Biochemist: The target is the RNA polymerase Rpb3/Rpb11 dimerization domain containing protein from Entamoeba.

Target sequence: MSNGISYTIEGEDHTFANPLRHVIANLPDTDLCGYSIPHPSDTKVVFRIQTQKSSKKTPFDVMEDGCKELIRQMDELNELYEAAF

Starting nanobody, numbered sequentially: EVQLVESGGGLVQPGGSLTLSCAASGFTISDRILAWYRQAPGKKRELVAGIISKRITMYMDSVKGRFTISRDNAKNSVYLQMNSLRAEDTAVYYCAAREYGGYYDSFYWGQGTLVTVSS

The predicted pose of the binder on its target:
Amino acid sequence: MSNGISYTIEGEDHTFANPLRHVIANLPDTDLCGYSIPHPSDTKVVFRIQTQKSSKKTPFDVMEDGCKELIRQMDELNELYEAAF
Amino acid sequence: EVQLVESGGGLVQPGGSLTLSCAASGFTISDRILAWYRQAPGKKRELVAGIISKRITMYMDSVKGRFTISRDNAKNSVYLQMNSLRAEDTAVYYCAAREYGGYYDSFYWGQGTLVTVSS
Repeated sequence: MSNGISYTIEGEDHTFANPLRHVIANLPDTDLCGYSIPHPSDTKVVFRIQTQKSSKKTPFDVMEDGCKELIRQMDELNELYEAAF
Repeated sequence: EVQLVESGGGLVQPGGSLTLSCAASGFTISDRILAWYRQAPGKKRELVAGIISKRITMYMDSVKGRFTISRDNAKNSVYLQMNSLRAEDTAVYYCAAREYGGYYDSFYWGQGTLVTVSS
């Protein structure tokens, strides 16, 4: 049976990881999504993602979908910012 | 045309190390998701490690801390450093790449390179 898979994101902390976790957790293919910072002095964030049993998406797919959705939300925010100024 | 060519496989003793290399041609690896998969005899091909971006890497639990995936954009190449090898790491290792925005069946695959870990 397949092992668990973890993702390491370099150069980030809660500021990036918290919204990414939220976006990934809300994807239809995601069962569970959590993250931790193993060493508080390090700038590494470790994610763990479990997909729904019925999903055909891989962990690559779910991480990519999460990043794309986060980008989409950030683009929307940027458009609102530019319209205000 | 797209091509991935693995090299560096061989026979190694338990506890030993190997470096696998994967040379890409026909596309630029810098804008791709990159991965190493492996397939042991009688088993399904399984993900070993991946690079989603410059700062995002992934590993299966059984290899985390022992294996390191990396890339060299100038050489258009992907690497897998394998340390502290175990008998259960014996498999054919495949280099794989896919575009962002592609889905599950859009990987390009190499031919594979055999790694045998045995006394």

Structural biologist: All structures and binding effects discussed here are computed, not measured.

Biochemist: The first round is Y103R in the binder's CDR3. What does the tyrosine touch?

Structural biologist: Nothing consistently. With arginine, predicted binding is weaker, so the starting design remains the running best. The variant cannot be placed reliably, leaving the cause unclear.

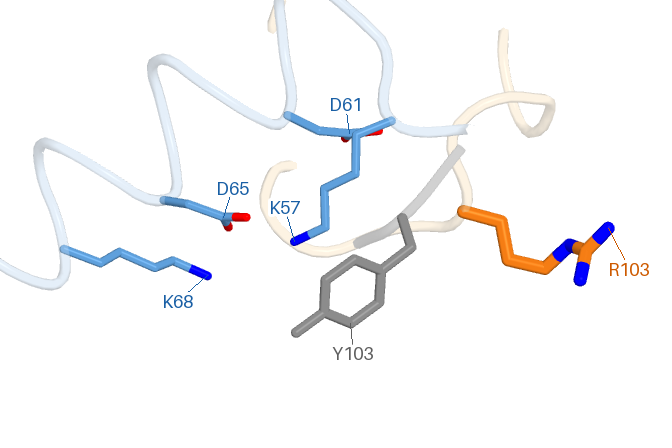
Y103R near target D61, D65 and K68, with the old side chain gray, the new one orange and target residues blue. Only one of the repeated predictions is pictured each time, with dashes for its possible hydrogen bonds; the text follows the consensus of the predictions, so the two can differ.

Biochemist: What about M58Y+R98H+Y100R?

Structural biologist: M58 in CDR2 rests against target I5, Y7, P59 and F60. In CDR3, R98 forms salt bridges with target D61 and E64, and Y100 grazes that glutamate. Predicted affinity decreases sharply, with no dependable pose. Losing the salt bridges may contribute, but the replacements cannot be separated.

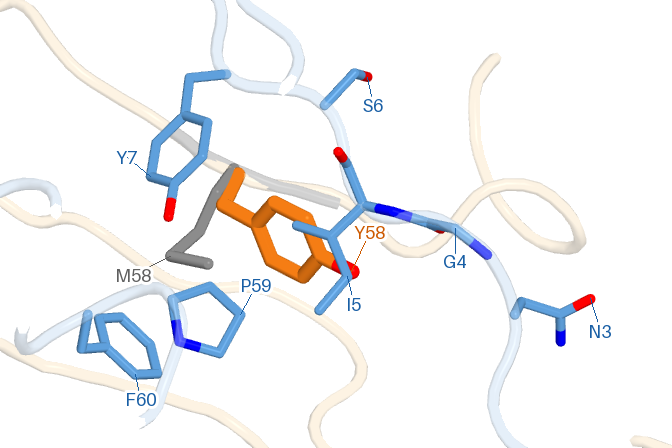
M58Y overlaid on the earlier pose, near target I5, Y7, P59 and F60.

Biochemist: And M58A alone, on that same hydrophobic patch?

Structural biologist: Predicted binding is about the same, so methionine stays. Alanine touches only target Y7, while the binder's framework L47 picks up target I5, perhaps compensating.

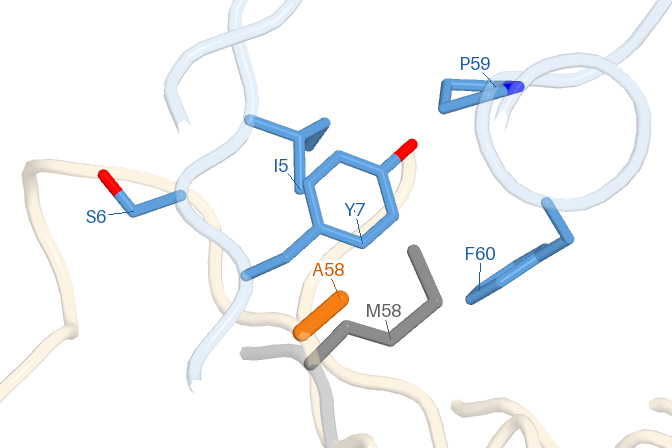
M58A with target I5, Y7, P59 and F60.

Biochemist: What does T57Q do in CDR2?

Structural biologist: T57 makes a backbone-to-backbone hydrogen bond with T8 on a target strand. Glutamine is predicted to destabilize the complex greatly, and no reliable pose emerges. Its longer side chain may disturb the pairing.

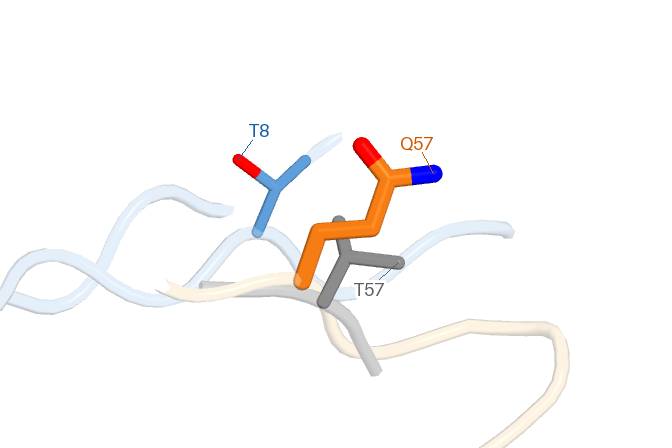
T57Q beside target T8.

Biochemist: How about I52M, also in CDR2?

Structural biologist: I52 lies against target Y7, F60 and M63. Predicted affinity increases, making this the running best. Methionine contacts F60, M63 and E64 on the target helix, where a flexible hydrophobic chain with no branch near the backbone may fit more easily.

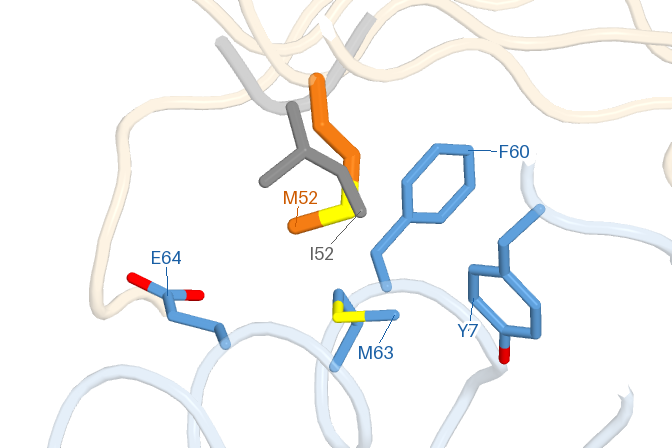
I52M with target Y7, F60, M63 and E64.

Biochemist: What happens with A35W in CDR1?

Structural biologist: A35 sits against target F60. The predicted effect is strongly negative. There is no trustworthy pose, but tryptophan probably needs more room than this site offers.

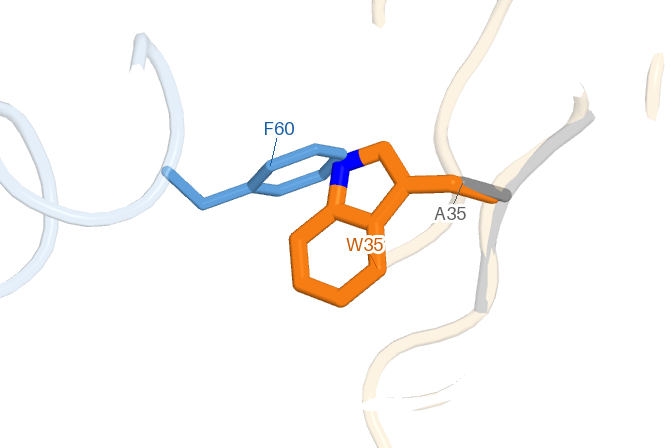
A35W overlaid on the earlier pose, beside target F60.

Biochemist: And M52R+Y59F+G102E?

Structural biologist: Binder M52 touches target F60, M63 and E64, Y59 in CDR2 pairs with the backbone of target S6, and G102 in CDR3 brushes target D61. Predicted binding is much weaker, and the placement is uncertain. Burying a charge at position 52 is one possible cause.

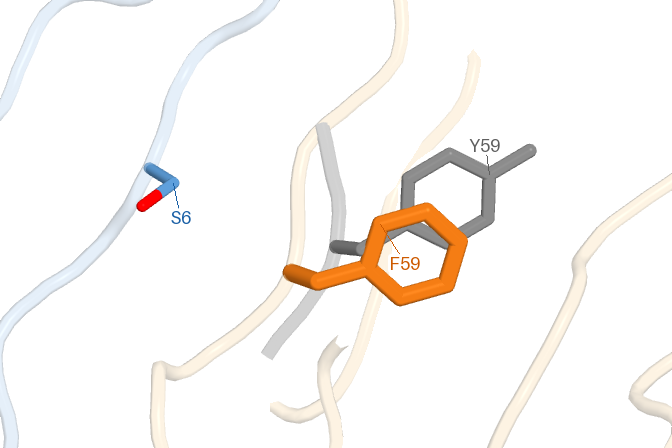
Y59F beside target S6.

Biochemist: What does Y104D change in CDR3?

Structural biologist: Y104 leans on target K56 and D61. The predicted effect is roughly neutral, so the running best stands. Aspartate makes no lasting contact, suggesting that the ring contributes little overall.

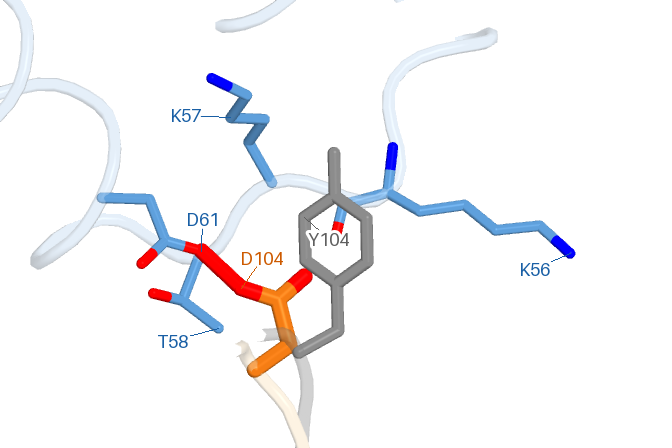
Y104D with target K56, K57, T58 and D61.

Biochemist: How does I33K+Y59N+Y103R fare?

Structural biologist: I33 in CDR1 touches target F60, binder Y59 pairs with target S6, and binder Y103 has no regular partner. The combination is predicted to stabilize the complex and becomes the running best. K33 and N59 preserve those contacts, while R103 sits near the similarly charged target K68. That hardly explains the gain, and no single replacement earns the credit, especially as Y103R alone was unfavorable earlier.

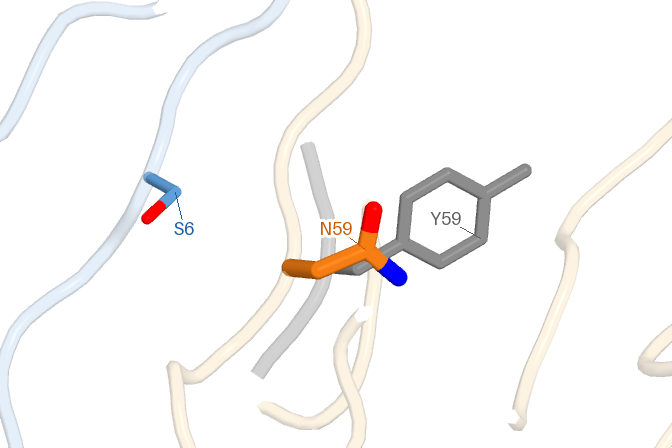
Y59N beside target S6.

Biochemist: What about R55H in CDR2?

Structural biologist: R55 packs against target E10, hydrogen bonds to its backbone and forms a salt bridge with target E12. Predicted affinity decreases. Histidine retains only the backbone pairing, probably lacking the reach and charge for this acidic loop.

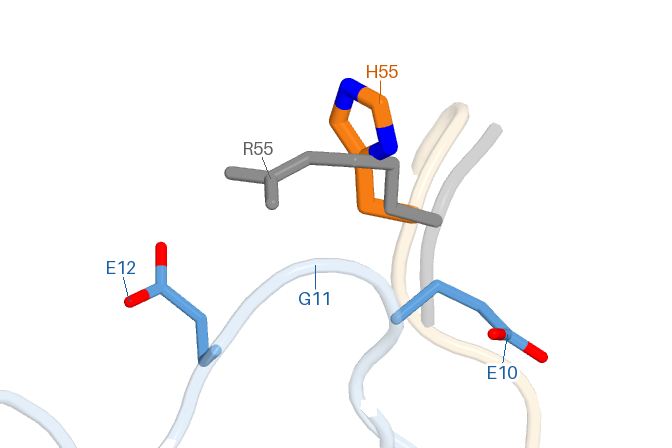
R55H with target E10, G11 and E12.

Biochemist: And next door, I56A?

Structural biologist: I56 nestles against target I9. Predicted binding becomes far weaker. Alanine only skims target T8 and I9, and packing is lost elsewhere, so the larger hydrophobic side chain may help seat CDR2.

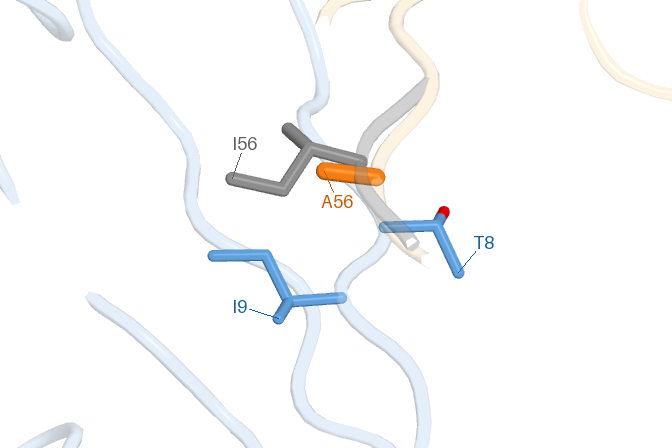
I56A with target T8 and I9.

Biochemist: What happens with Y104G?

Structural biologist: Binder Y104 now touches target K57 and D61, and its backbone hydrogen bonds to the latter. The predicted effect is positive, giving a new running best. Glycine keeps that bond, and binder R103 now packs against target D61. Glycine's flexibility may let CDR3 settle against the helix.

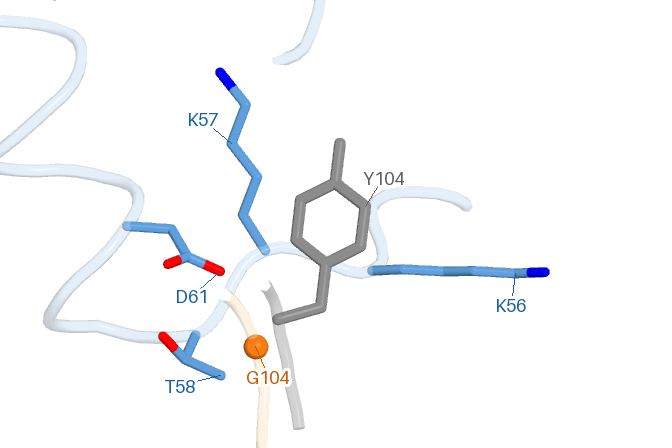
Y104G with target K56, K57, T58 and D61.

Biochemist: And R55W+G102H+F107Y?

Structural biologist: Binder R55 engages target E10, G11 and E12. In CDR3, G102 has no stable contact and F107 meets target F60. Predicted affinity decreases steeply. W55 keeps only its backbone pairing, H102 remains unengaged, and Y107 still meets target F60. Losing arginine is the likeliest cause, though this round does not isolate it.

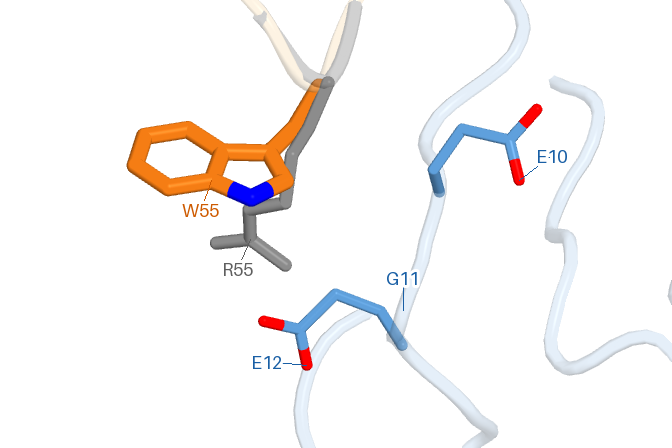
R55W with target E10, G11 and E12.

Biochemist: What does G104R do, where the glycine backbone bonds to target D61?

Structural biologist: It is predicted to destabilize the complex. R104 forms salt bridges with target D61, E64 and D65, but binder R98 loses its bridge to target D61, and binder R103 its bridge to target D65. The arginines seem to compete for the same partners.

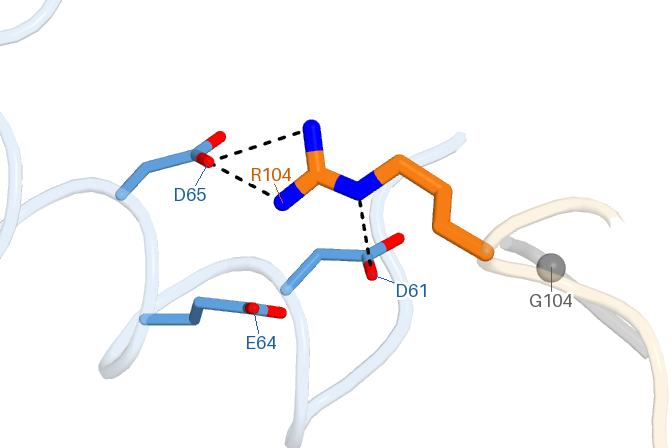
G104R near target D61, E64 and D65, with the old binder overlaid on the new pose.

Biochemist: How about G50Q in CDR2?

Structural biologist: G50 lies just within reach of target F60. With glutamine, predicted binding is much weaker. No convincing pose results, but crowding beside that ring is plausible.

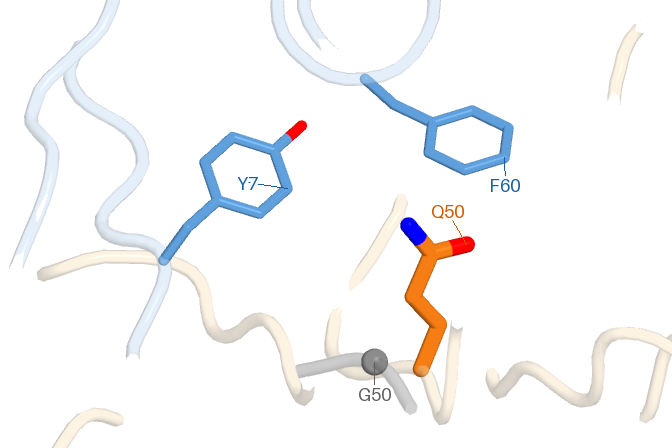
G50Q with target Y7 and F60.

Biochemist: And T57S, at the backbone pairing with target T8?

Structural biologist: Predicted affinity is essentially unchanged, and threonine stays. Serine preserves the pairing, so threonine's methyl group appears dispensable.

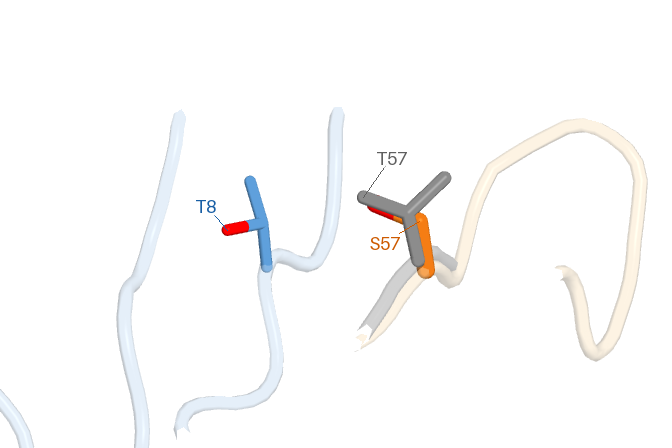
T57S beside target T8.

Biochemist: What does K33L change?

Structural biologist: In the running best, K33 touches target F60 and also forms a salt bridge with target E64. The predicted effect is negative. Leucine keeps the ring contact but loses the bridge, and binder R103 loses contacts too. Lysine probably suits this spot by combining a hydrocarbon stem with a charged tip.

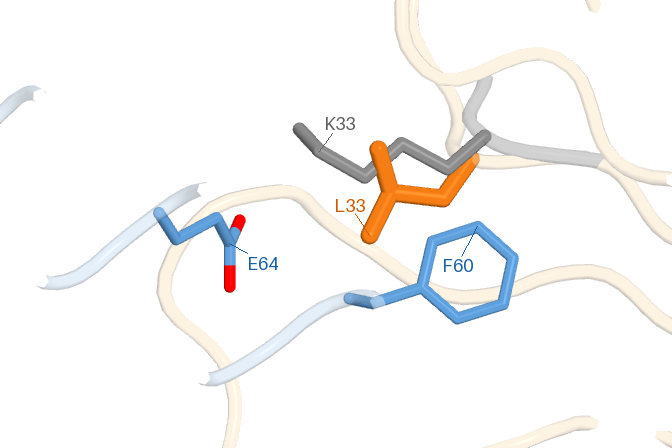
K33L with target F60 and E64.

Biochemist: What about M52L+M58A+R103Y?

Structural biologist: Binder M52 and M58 cover the patch around target Y7 and F60, while R103 touches target D61 and bridges to target D65. Predicted binding barely changes, so the running best holds. L52 keeps methionine's partners, A58 touches only target Y7, and Y103 packs against both aspartates, hydrogen bonding to target D65. Individual gains and losses could be cancelling.

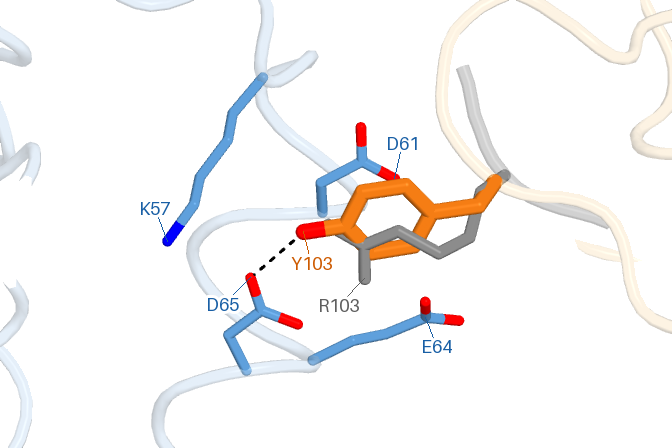
R103Y with target K57, D61, E64 and D65.

Biochemist: And K33R+N59I+G104V?

Structural biologist: Binder K33 engages target F60 and E64, while the backbones of N59 and G104 bond to target S6 and D61, respectively. The predicted effect is strongly negative. Without a credible pose, the contacts cannot tell us which replacement is responsible.

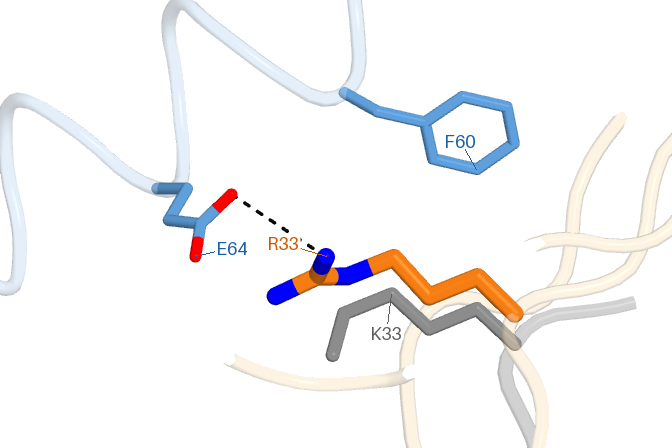
K33R with target F60 and E64.

Biochemist: Which design is best overall?

Structural biologist: The one carrying I33K+I52M+Y59N+Y103R+Y104G. Its predicted binding is much stronger than the starting design's, with moderate confidence in the modelled interface.

Final sequence: EVQLVESGGGLVQPGGSLTLSCAASGFTISDRKLAWYRQAPGKKRELVAGIMSKRITMNMDSVKGRFTISRDNAKNSVYLQMNSLRAEDTAVYYCAAREYGGRGDSFYWGQGTLVTVSS

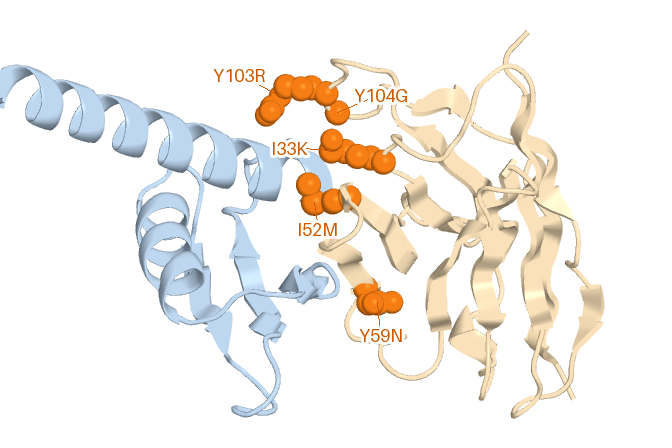
The final complex, with the target pale blue, the binder pale orange and side chains that differ from the start as orange spheres.

Biochemist: So what does this target want from a binder?

Structural biologist: The predictions favor backbone pairing along the target's strand, with binder positions 55, 57, 59 and 61 meeting target E10, T8, S6 and G4. Side chains matter there too: arginine at 55 reaches target E12, isoleucine at 56 covers target I9, and a compact threonine or serine suits 57.

Around target F60, they favor close hydrophobic packing from binder F107 and methionine, or possibly leucine, at 52. Binder positions 35 and 50 are best kept small, whereas 58 tolerates either methionine or alanine.

For the target's acidic D61, E64 and D65, they favor binder K33 and R98, with arginine or perhaps tyrosine at 103 beside a flexible glycine at 104. They argue against crowding target F60, trimming binder I56, giving up the salt bridges of binder K33 or R55, and adding a positive charge that competes for partners already engaged.